# A helical minibinder at the surface of ribosomal RNA large subunit methyltransferase H

The starting design is a 67-residue minibinder that lays its second and third helices against a bacterial enzyme, ribosomal RNA large subunit methyltransferase H. All structures and binding effects described here are computed predictions, and none has been measured.

Target sequence: MARKINIITVGKSHDAFLVDAIALYQKRLHAHFKVDWCLLPPKQEATIADSIASESNTILRTLEKAEYVIVCDERGEAVSSEQFSKIVFDALASCNNIYFVIGGAHGVDERVRARANKIISFGSMVLPHQLMRLVLIEQLYRAATIASGGSYHHA

Starting binder sequence: MSELIKDLLEAFSKSKSLEELVDAFIEFFMEHLQNGNNKMTDEEVEELYKFLFEMYEKIEKEQEKKQ

Predicted structure:
């Protein structure tokens, strides 16, 4: 049964650089699992809180039937690449699909956090959202090489 | 910190392929940003991204000339 990773992100479409960079990592990931992106439009409401709530409504609809949800959030558990690999592959041992969520500029609301099975951070909150997409796909490849004993990761 | 940024920008400028450019960024991220030892400002990170994009465009233009 094919393992599938779904990445939900709020924001504009991938910059041209990121399209090509994602293609590099998806080619590398081909033997391990399929990665699908779901790009959700950002919301501009009267307040930041209303924008977050509107974006979170759309995220929750997308997650309606998700089996396992990992939210990437600055307030999440900071994880090493080894810890991230364990989280991913433990989830794949019991679920066919994992959903990652990268919220908009101001994150997600409590409802999305409560929906999550895990809330993690990669140790930096200063990255532009386009670079965060690159970091996530790279860390997924790194996680696969850690799990298989490959030499890409040098800890 | 300006010395680390200078070294990274030099590595970016020497990259001849998308793969080399991405590898340079990831190596910098793993060594300096993920571990929490480096505190770049939001403005410095945006500058880094702009330069990365500029180098990507340069590589793309060079590969179009070879097509």
């Amino acid at each position: 049964m094919a393992r599938k990773i779904n990445i939900i992100t709020v924001g504009k479409s991938h910059d041209a650089f990121l399209v090509d960079a994602i293609a590099l990592y998806q080619k590398r990931l081909h033997a391990h699992f399929k990665v699908d992106w779901c790009l959700l439009p950002p919301k501009q409401e009267a307040t930041i809180a209303d924008s977050i709530a509107s974006e979170s409504n759309t995220i929750l609809r997308t997650l309606e039937k998700a089996e396992y949800v990992i939210v990437c959030d600055e307030r999440g558990e900071a994880v090493s690449s080894e810890q991230f690999s364990k989280i991913v592959f433990d989830a794949l041992a019991s679920c066919n699909n994992i959903y990652f969520v990268i919220g908009g500029a101001h994150g997600v609301d409590e409802r999305v956090r409560a929906r999550a099975n895990k809330i993690i951070s990669f140790g930096s909150m200063v990255l532009p959202h386009q670079l965060m997409r690159l970091v996530l796909i790279e860390q997924l490849y790194r996680a696969a090489t850690i799990a298989s004993g490959g030499s890409y990761h040098h800890a | 910190m300006s010395e680390l940024i200078k070294d990274l920008l030099e590595a970016f400028s020497k990259s001849k392929s998308l793969e080399e450019l991405v590898d340079a960024f990831i190596e910098f991220f793993m060594e300096h940003l993920q571990n929490g030892n480096n505190k770049m400002t939001d403005e410095e990170v945006e500058e880094l991204y702009k330069f990365l994009f500029e180098m990507y465009e340069k590589i793309e233009k060079e590969q179009e000339k070879k097509q």

At one end of the interface, binder Leu18, Val22, Leu52, Phe53 and Tyr56 gather around target Phe17, and binder Glu19 forms a salt bridge with target Arg28. In the middle, binder Phe25 and Phe29 cover a hydrophobic patch made of target Leu127, Leu131, Leu134 and Val135. Binder Tyr49 links these regions, hydrogen-bonding to target Asp15 while resting on Gln130 and Leu131.

Each candidate is made from the reference, the best design so far, and compared with it. Edits always name binder residues.

## 1. Tyr56Arg

Tyr56, in the third helix, lies against target Ala16, Phe17 and Asp20 and hydrogen-bonds to the aspartate. Its replacement by arginine is predicted to be severely damaging.

The candidate cannot be placed reliably on the target. Although arginine could in principle pair with aspartate, it probably makes a poor substitute for an aromatic ring beside target Phe17.

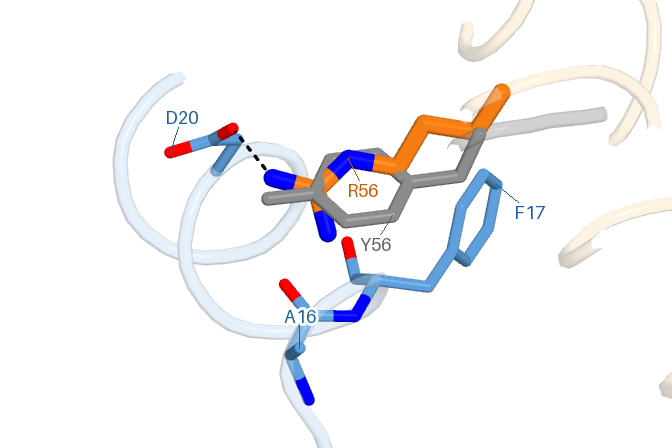
Tyr56Arg beside target Ala16, Phe17 and Asp20, with the old side chain gray, the new one orange and target residues blue. In every panel, a dashed line is a polar contact in that particular model; the text follows the consensus of the predictions, so the two can differ.

## 2. Gln34Arg and Leu52Gln

Gln34 grazes the target around Ser81, Phe122 and Gln139, while Leu52 rests on target Phe17. This candidate comes out far behind in the prediction.

No dependable binding arrangement emerges. A polar amide in the hydrophobic cluster around target Phe17 is a plausible cause, but the effects of the two edits cannot be separated.

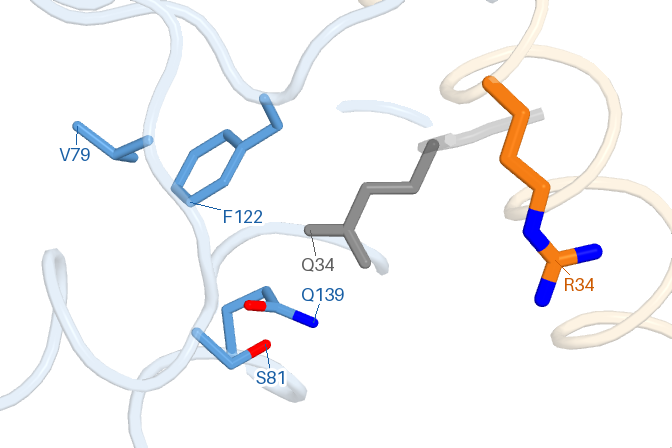
Gln34Arg, laid onto the earlier design's pose, near target Val79, Ser81, Phe122 and Gln139.

## 3. Leu18His and Leu52Lys

Both leucines touch target Phe17, and Leu18 also meets target Asp20. The prediction marks the pair of edits as highly damaging.

Again the binder has no well-defined placement. Both candidates that make position 52 polar fare badly, which suggests that target Phe17 needs nonpolar cover, though neither tests that edit alone.

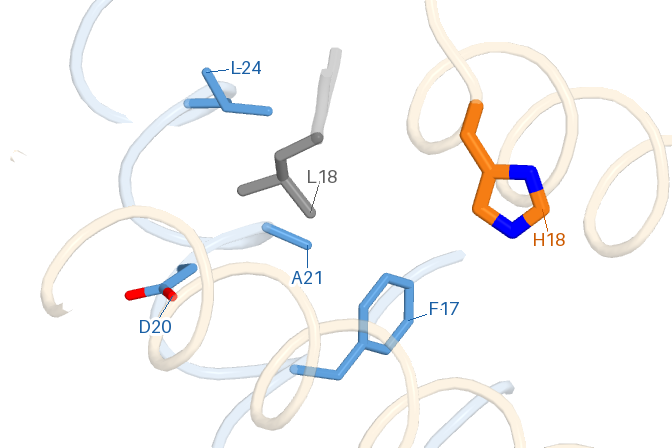
Leu18His, laid onto the earlier design's pose, near target Phe17, Asp20, Ala21 and Leu24.

## 4. Ile26Phe, Glu46Gln and Phe53Asn

Ile26 contacts target Glu138, Glu46 meets target Pro128, and Phe53 sits against target Phe17. Together the edits are predicted to be advantageous, and all three enter the reference.

Phe26 reaches target Tyr25, Leu134 and Val135 as well as Glu138, taking over some surface from binder Phe25. Gln46 and Asn53 keep their predecessors' partners. Fuller packing by the new ring is the likeliest explanation, although no edit can be credited individually.

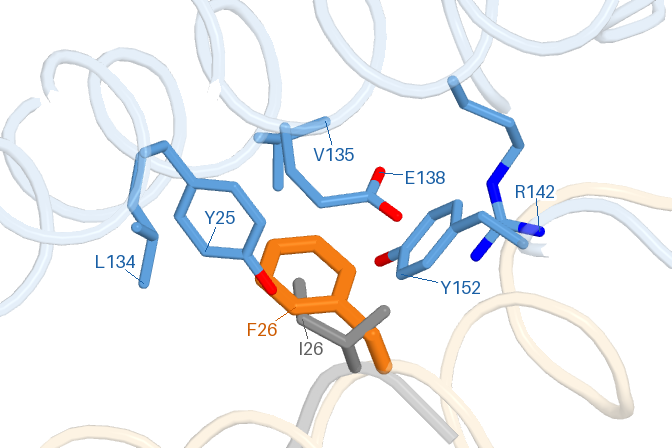
Ile26Phe among target Tyr25, Leu134, Val135 and Glu138.

## 5. Asp42Gln and Tyr56His

Asp42 only brushes target Val126, whereas Tyr56 engages target Ala16, Phe17 and Asp20. These edits are predicted to be tolerated, with no clear gain, so the reference stands.

Gln42 settles against target Val126, and His56 preserves the tyrosine's contacts, including the hydrogen bond. Set beside the arginine result, this suggests that position 56 suits a flat ring able to donate a hydrogen bond.

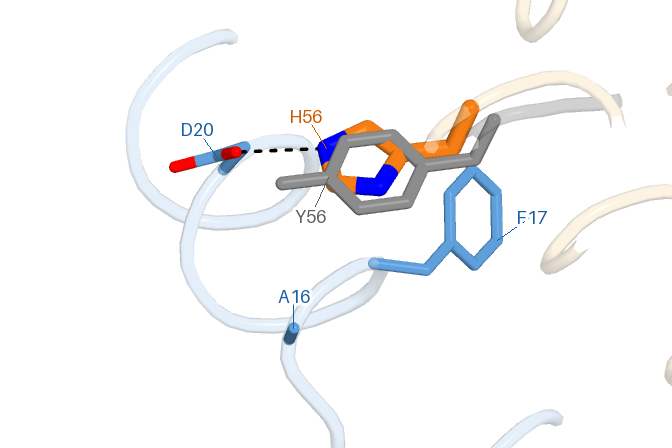
Tyr56His beside target Ala16, Phe17 and Asp20.

## 6. Glu19Trp and Asn38Gln

In the reference, Glu19 leans on target Leu24, and the loop residue Asn38 skims target Met125. The candidate comes out behind in the prediction.

Trp19 spreads over target Leu24, Tyr25 and Arg28, while Gln38 stays peripheral. The binder shifts, however, and its Leu18 loses target Phe17, Asp20 and Ala21. The bulky indole may win local contact at the expense of the overall fit.

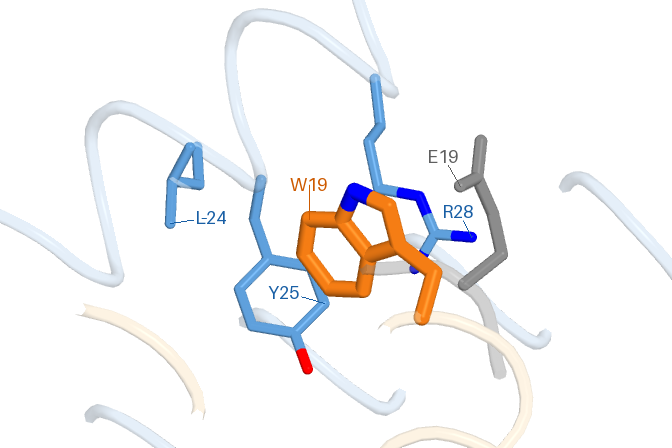
Glu19Trp near target Leu24, Tyr25 and Arg28, with the old binder laid onto the new pose.

## 7. Met30Leu and Val45Ile

Met30 lies along target Arg142, and Val45 meets target Met125 and Pro128. The prediction puts this candidate ahead, and both edits are carried forward.

The new side chains keep the same partners. Nearby, binder Phe29 gains target Phe122 and Leu127, and binder Gln34 hydrogen-bonds to the backbone of target Val79. Less flexible leucine and slightly larger isoleucine may seat the helices more snugly, though their shares are unknown.

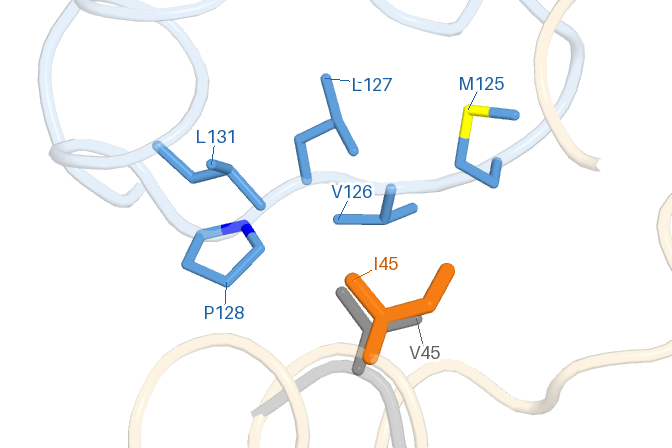
Val45Ile near target Met125, Val126, Leu127, Pro128 and Leu131.

## 8. Phe26His

Phe26 nestles among target Tyr25, Leu134, Val135 and Glu138. Histidine here is predicted to be strongly damaging.

His26 gains a hydrogen bond to target Tyr25 and still touches Glu138, but it leaves Leu134 and Val135. The polar bond apparently cannot repay the lost hydrophobic packing. As a lone edit, it ties the loss directly to position 26.

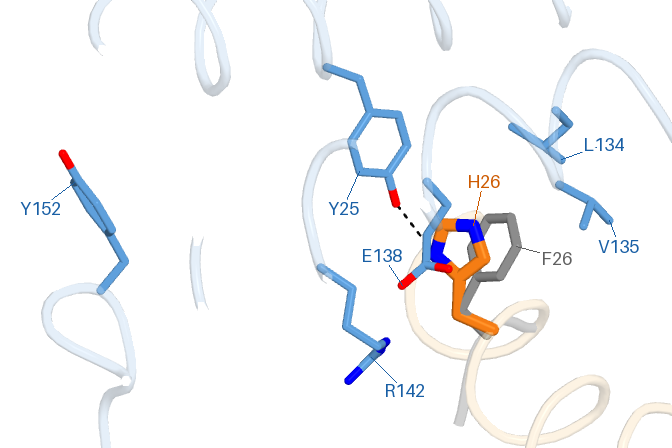
Phe26His among target Tyr25, Leu134, Val135 and Glu138.

## 9. Glu19Tyr and Asn53Ser

Glu19 forms a salt bridge with target Arg28 in this reference, and Asn53 touches target Phe17. With both replaced, the design falls far behind in the prediction.

Tyr19 rests on target Leu24 but offers no negative charge, and the short Ser53 scarcely reaches target Phe17. Either loss could contribute.

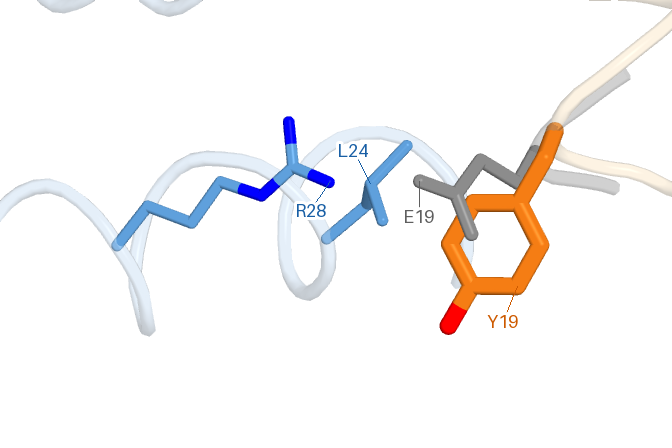
Glu19Tyr beside target Leu24 and Arg28.

## 10. Leu8Gly

Leu8 belongs to the first helix and has no persistent contact with the target. The edit is predicted to be advantageous, and Gly8 joins the reference.

Glycine makes no steady contact either. At the interface, binder Leu33 takes over target Phe122 and Leu127 from binder Phe29, which now meets target Met125. The contacts do not explain how a remote edit helps, particularly since glycine usually destabilizes helices.

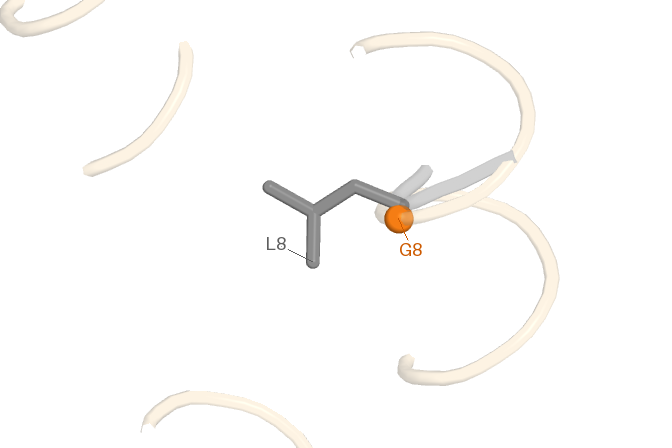
Leu8Gly, with no target residue close enough to be drawn.

## 11. Phe29Trp and Asn53Gln

Phe29 rests on target Met125, and Asn53 on target Phe17. Enlarging both is predicted to be damaging.

Trp29 adds target Leu127 and Val135, and Gln53 keeps its partner. However, binder Leu33 loses target Phe122 and Leu127, and binder Leu30 loses target Arg142. The larger ring may crowd out its neighbors, though a cost from Gln53 remains possible.

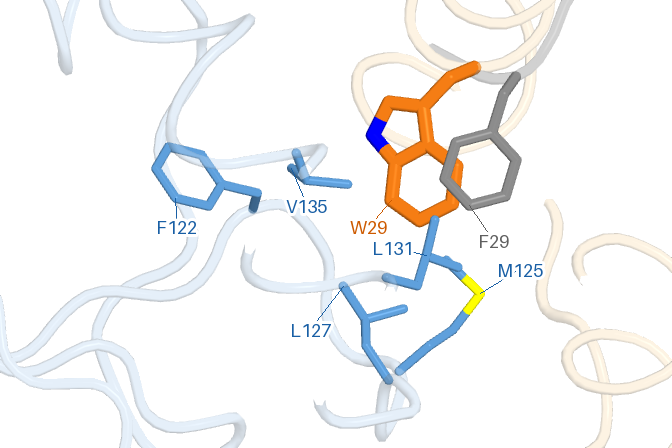
Phe29Trp near target Phe122, Met125, Leu127, Leu131 and Val135.

## 12. Glu27Thr, Leu33Met and Gln34Arg

Glu27 has no lasting target contact, Leu33 covers target Phe122, Met125 and Leu127, and Gln34 hydrogen-bonds to target Ser81. In the prediction, the candidate trails the reference.

Arg34 hydrogen-bonds to target Ser81 and Gln139 and to the backbone of Val79 and Phe122. Met33 retains only target Met125, and Thr27 remains unengaged. The richer polar network may fail to offset weaker hydrophobic cover and the cost of stripping water from arginine.

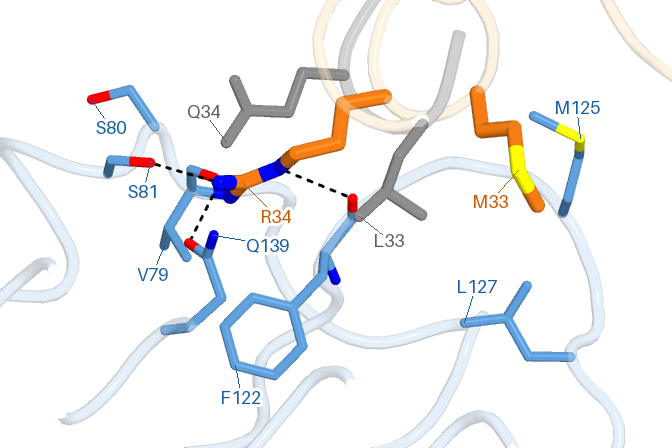
Gln34Arg and Leu33Met near target Val79, Ser81, Phe122, Met125, Leu127 and Gln139.

## 13. His32Pro, Leu33Met and Asn53Val

His32 lightly touches target Met125, Leu33 spans target Phe122, Met125 and Leu127, and Asn53 meets target Phe17. This combination is predicted to be damaging.

Val53 keeps its partner, Pro32 has no steady contact, and Met33 again holds only target Met125. Branched leucine may fit this loop better. Proline, which lacks a backbone amide hydrogen, may also distort the second helix.

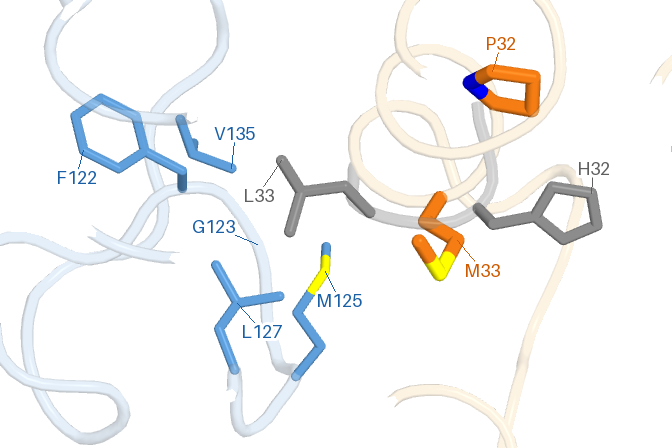
Leu33Met and His32Pro near target Phe122, Gly123, Met125 and Leu127.

## 14. Leu30Phe and Gln34Arg

Leu30 lies against target Arg142, one helical turn from the bond between Gln34 and target Ser81. The edited design comes out behind in the prediction.

Phe30 adds target Glu138, and Arg34 again bonds to the target backbone. Meanwhile, binder Asp23 loses a salt bridge with target Arg28, and binder Leu33 leaves target Phe122. The added bulk may disturb the seating of the whole helix.

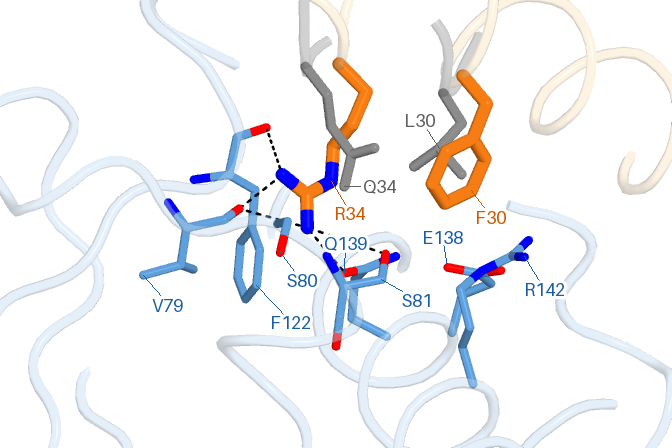
Gln34Arg and Leu30Phe near target Val79, Ser81, Phe122, Glu138, Gln139 and Arg142.

## 15. Phe26Val and Asp42Ser

Phe26 contacts target Leu134, Val135 and Glu138, while Asp42 grazes target Val126. Shortening both is damaging in the prediction.

Val26 reaches only target Glu138, and Ser42 stays marginal. Binder Phe25 and Phe29 pick up target Val135, seemingly without making good the loss. As with histidine, the result is consistent with a need for a large nonpolar side chain at position 26.

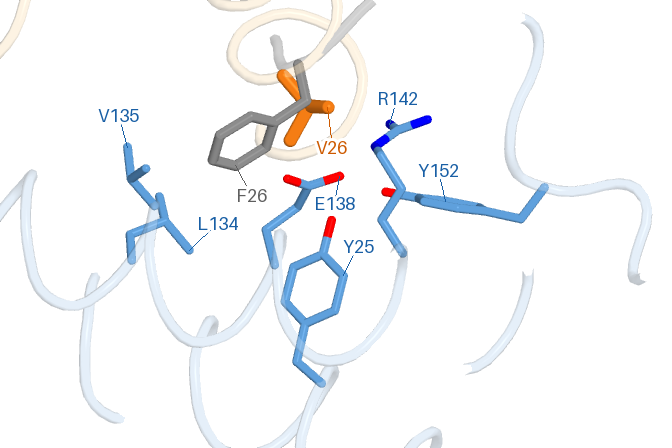
Phe26Val among target Tyr25, Leu134, Val135 and Glu138.

## 16. Leu30Phe

Leu30, the partner of target Arg142, is now edited alone. The prediction places the candidate behind the reference.

Phe30 touches target Glu138, Gln139 and Arg142, yet binder Glu19 loses its packing against target Arg28, and binder Asp23 its salt bridge. These losses also appear in candidate 14, suggesting that the ring by itself is too bulky for the helix to sit as before.

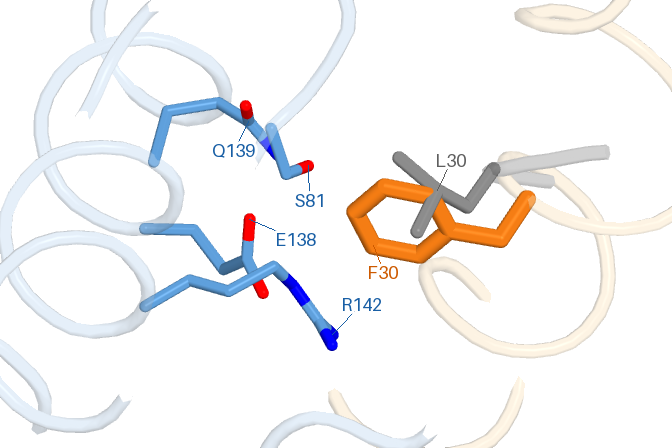
Leu30Phe near target Ser81, Glu138, Gln139 and Arg142.

## 17. Leu30Phe, Asn37Lys and Met40Ala

Leu30 meets target Arg142. In the binder's loop, Asn37 has no regular partner and Met40 rests on target Met125. The three edits together are predicted to be damaging.

Phe30 contacts target Arg142 and His153, while neither Lys37 nor Ala40 engages the target. The loop edits do not rescue the phenylalanine, and removing the methionine's packing may add to the cost.

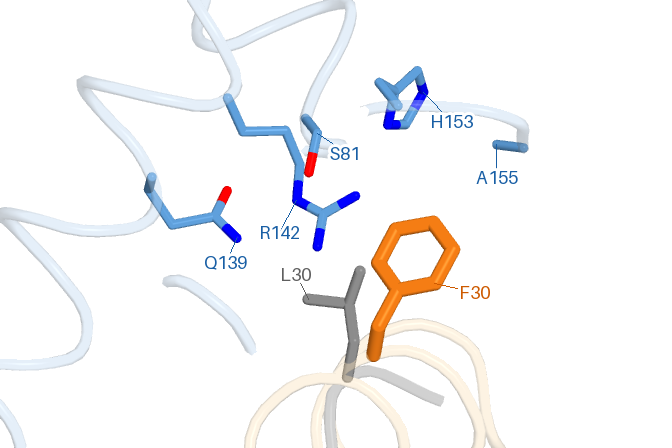
Leu30Phe near target Ser81, Gln139, Arg142 and His153.

## 18. Asn53Asp

Asn53 sits against target Phe17. Exchanging its amide for a carboxylate is predicted to be severely damaging.

Asp53 makes only glancing contact with that ring. Since the two side chains are nearly the same size, charge is the probable cause: a carboxylate is costly to bury and may be repelled by nearby target Asp15.

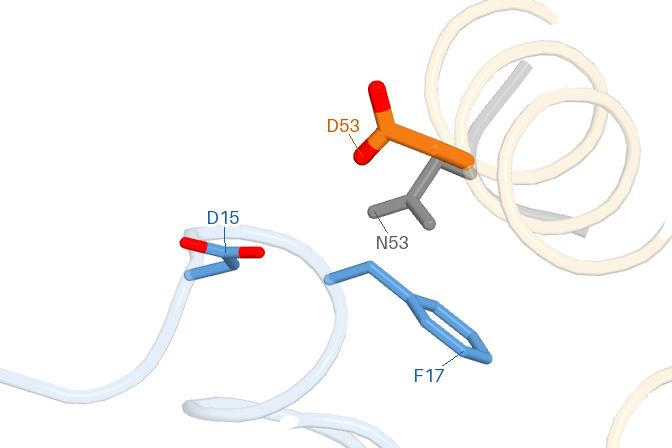
Asn53Asp beside target Asp15 and Phe17.

## The final design and what the target wants

The best design is candidate 10, which comes out far ahead of the start in the prediction. It carries Leu8Gly, Ile26Phe, Met30Leu, Val45Ile, Glu46Gln and Phe53Asn.

Final binder sequence: MSELIKDGLEAFSKSKSLEELVDAFFEFFLEHLQNGNNKMTDEEIQELYKFLNEMYEKIEKEQEKKQ

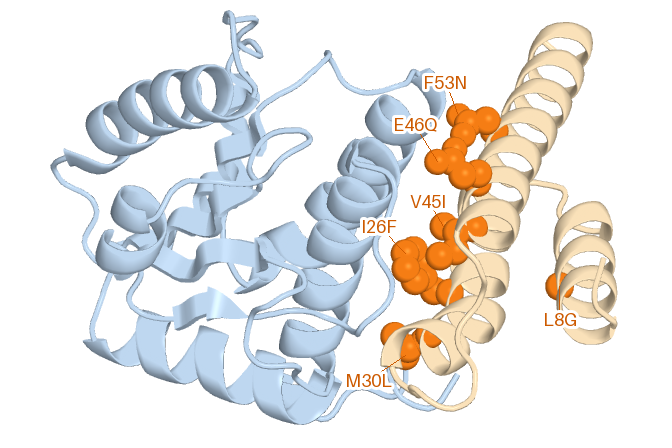
The final complex, with the target pale blue, the binder pale orange and side chains that differ from the start shown as orange spheres.

The predictions favor a binder that covers three hydrophobic sites. Around target Phe17, they favor leucines at binder positions 18 and 52, a neutral residue such as asparagine at 53, and a hydrogen-bonding ring at 56. Over target Leu134 and Val135, they favor phenylalanine at binder position 26. Along the target loop from Phe122 to Pro128, the preferred design uses binder Phe29, Leu33, Met40 and Ile45, although this evidence comes from combined edits. At the rim, it keeps binder Leu30 against target Arg142, binder Gln34 at target Ser81, and the acidic binder residues Glu19 and Asp23 opposite target Arg28.

The predictions disfavor new charges beside target Phe17, a small or polar residue at binder position 26, and phenylalanine at 30. Candidates with bulkier residues at binder positions 19, 29 or 34 also fall behind, always in company with other edits. On this surface, an added contact appears worthwhile only when the rest of the interface stays well seated.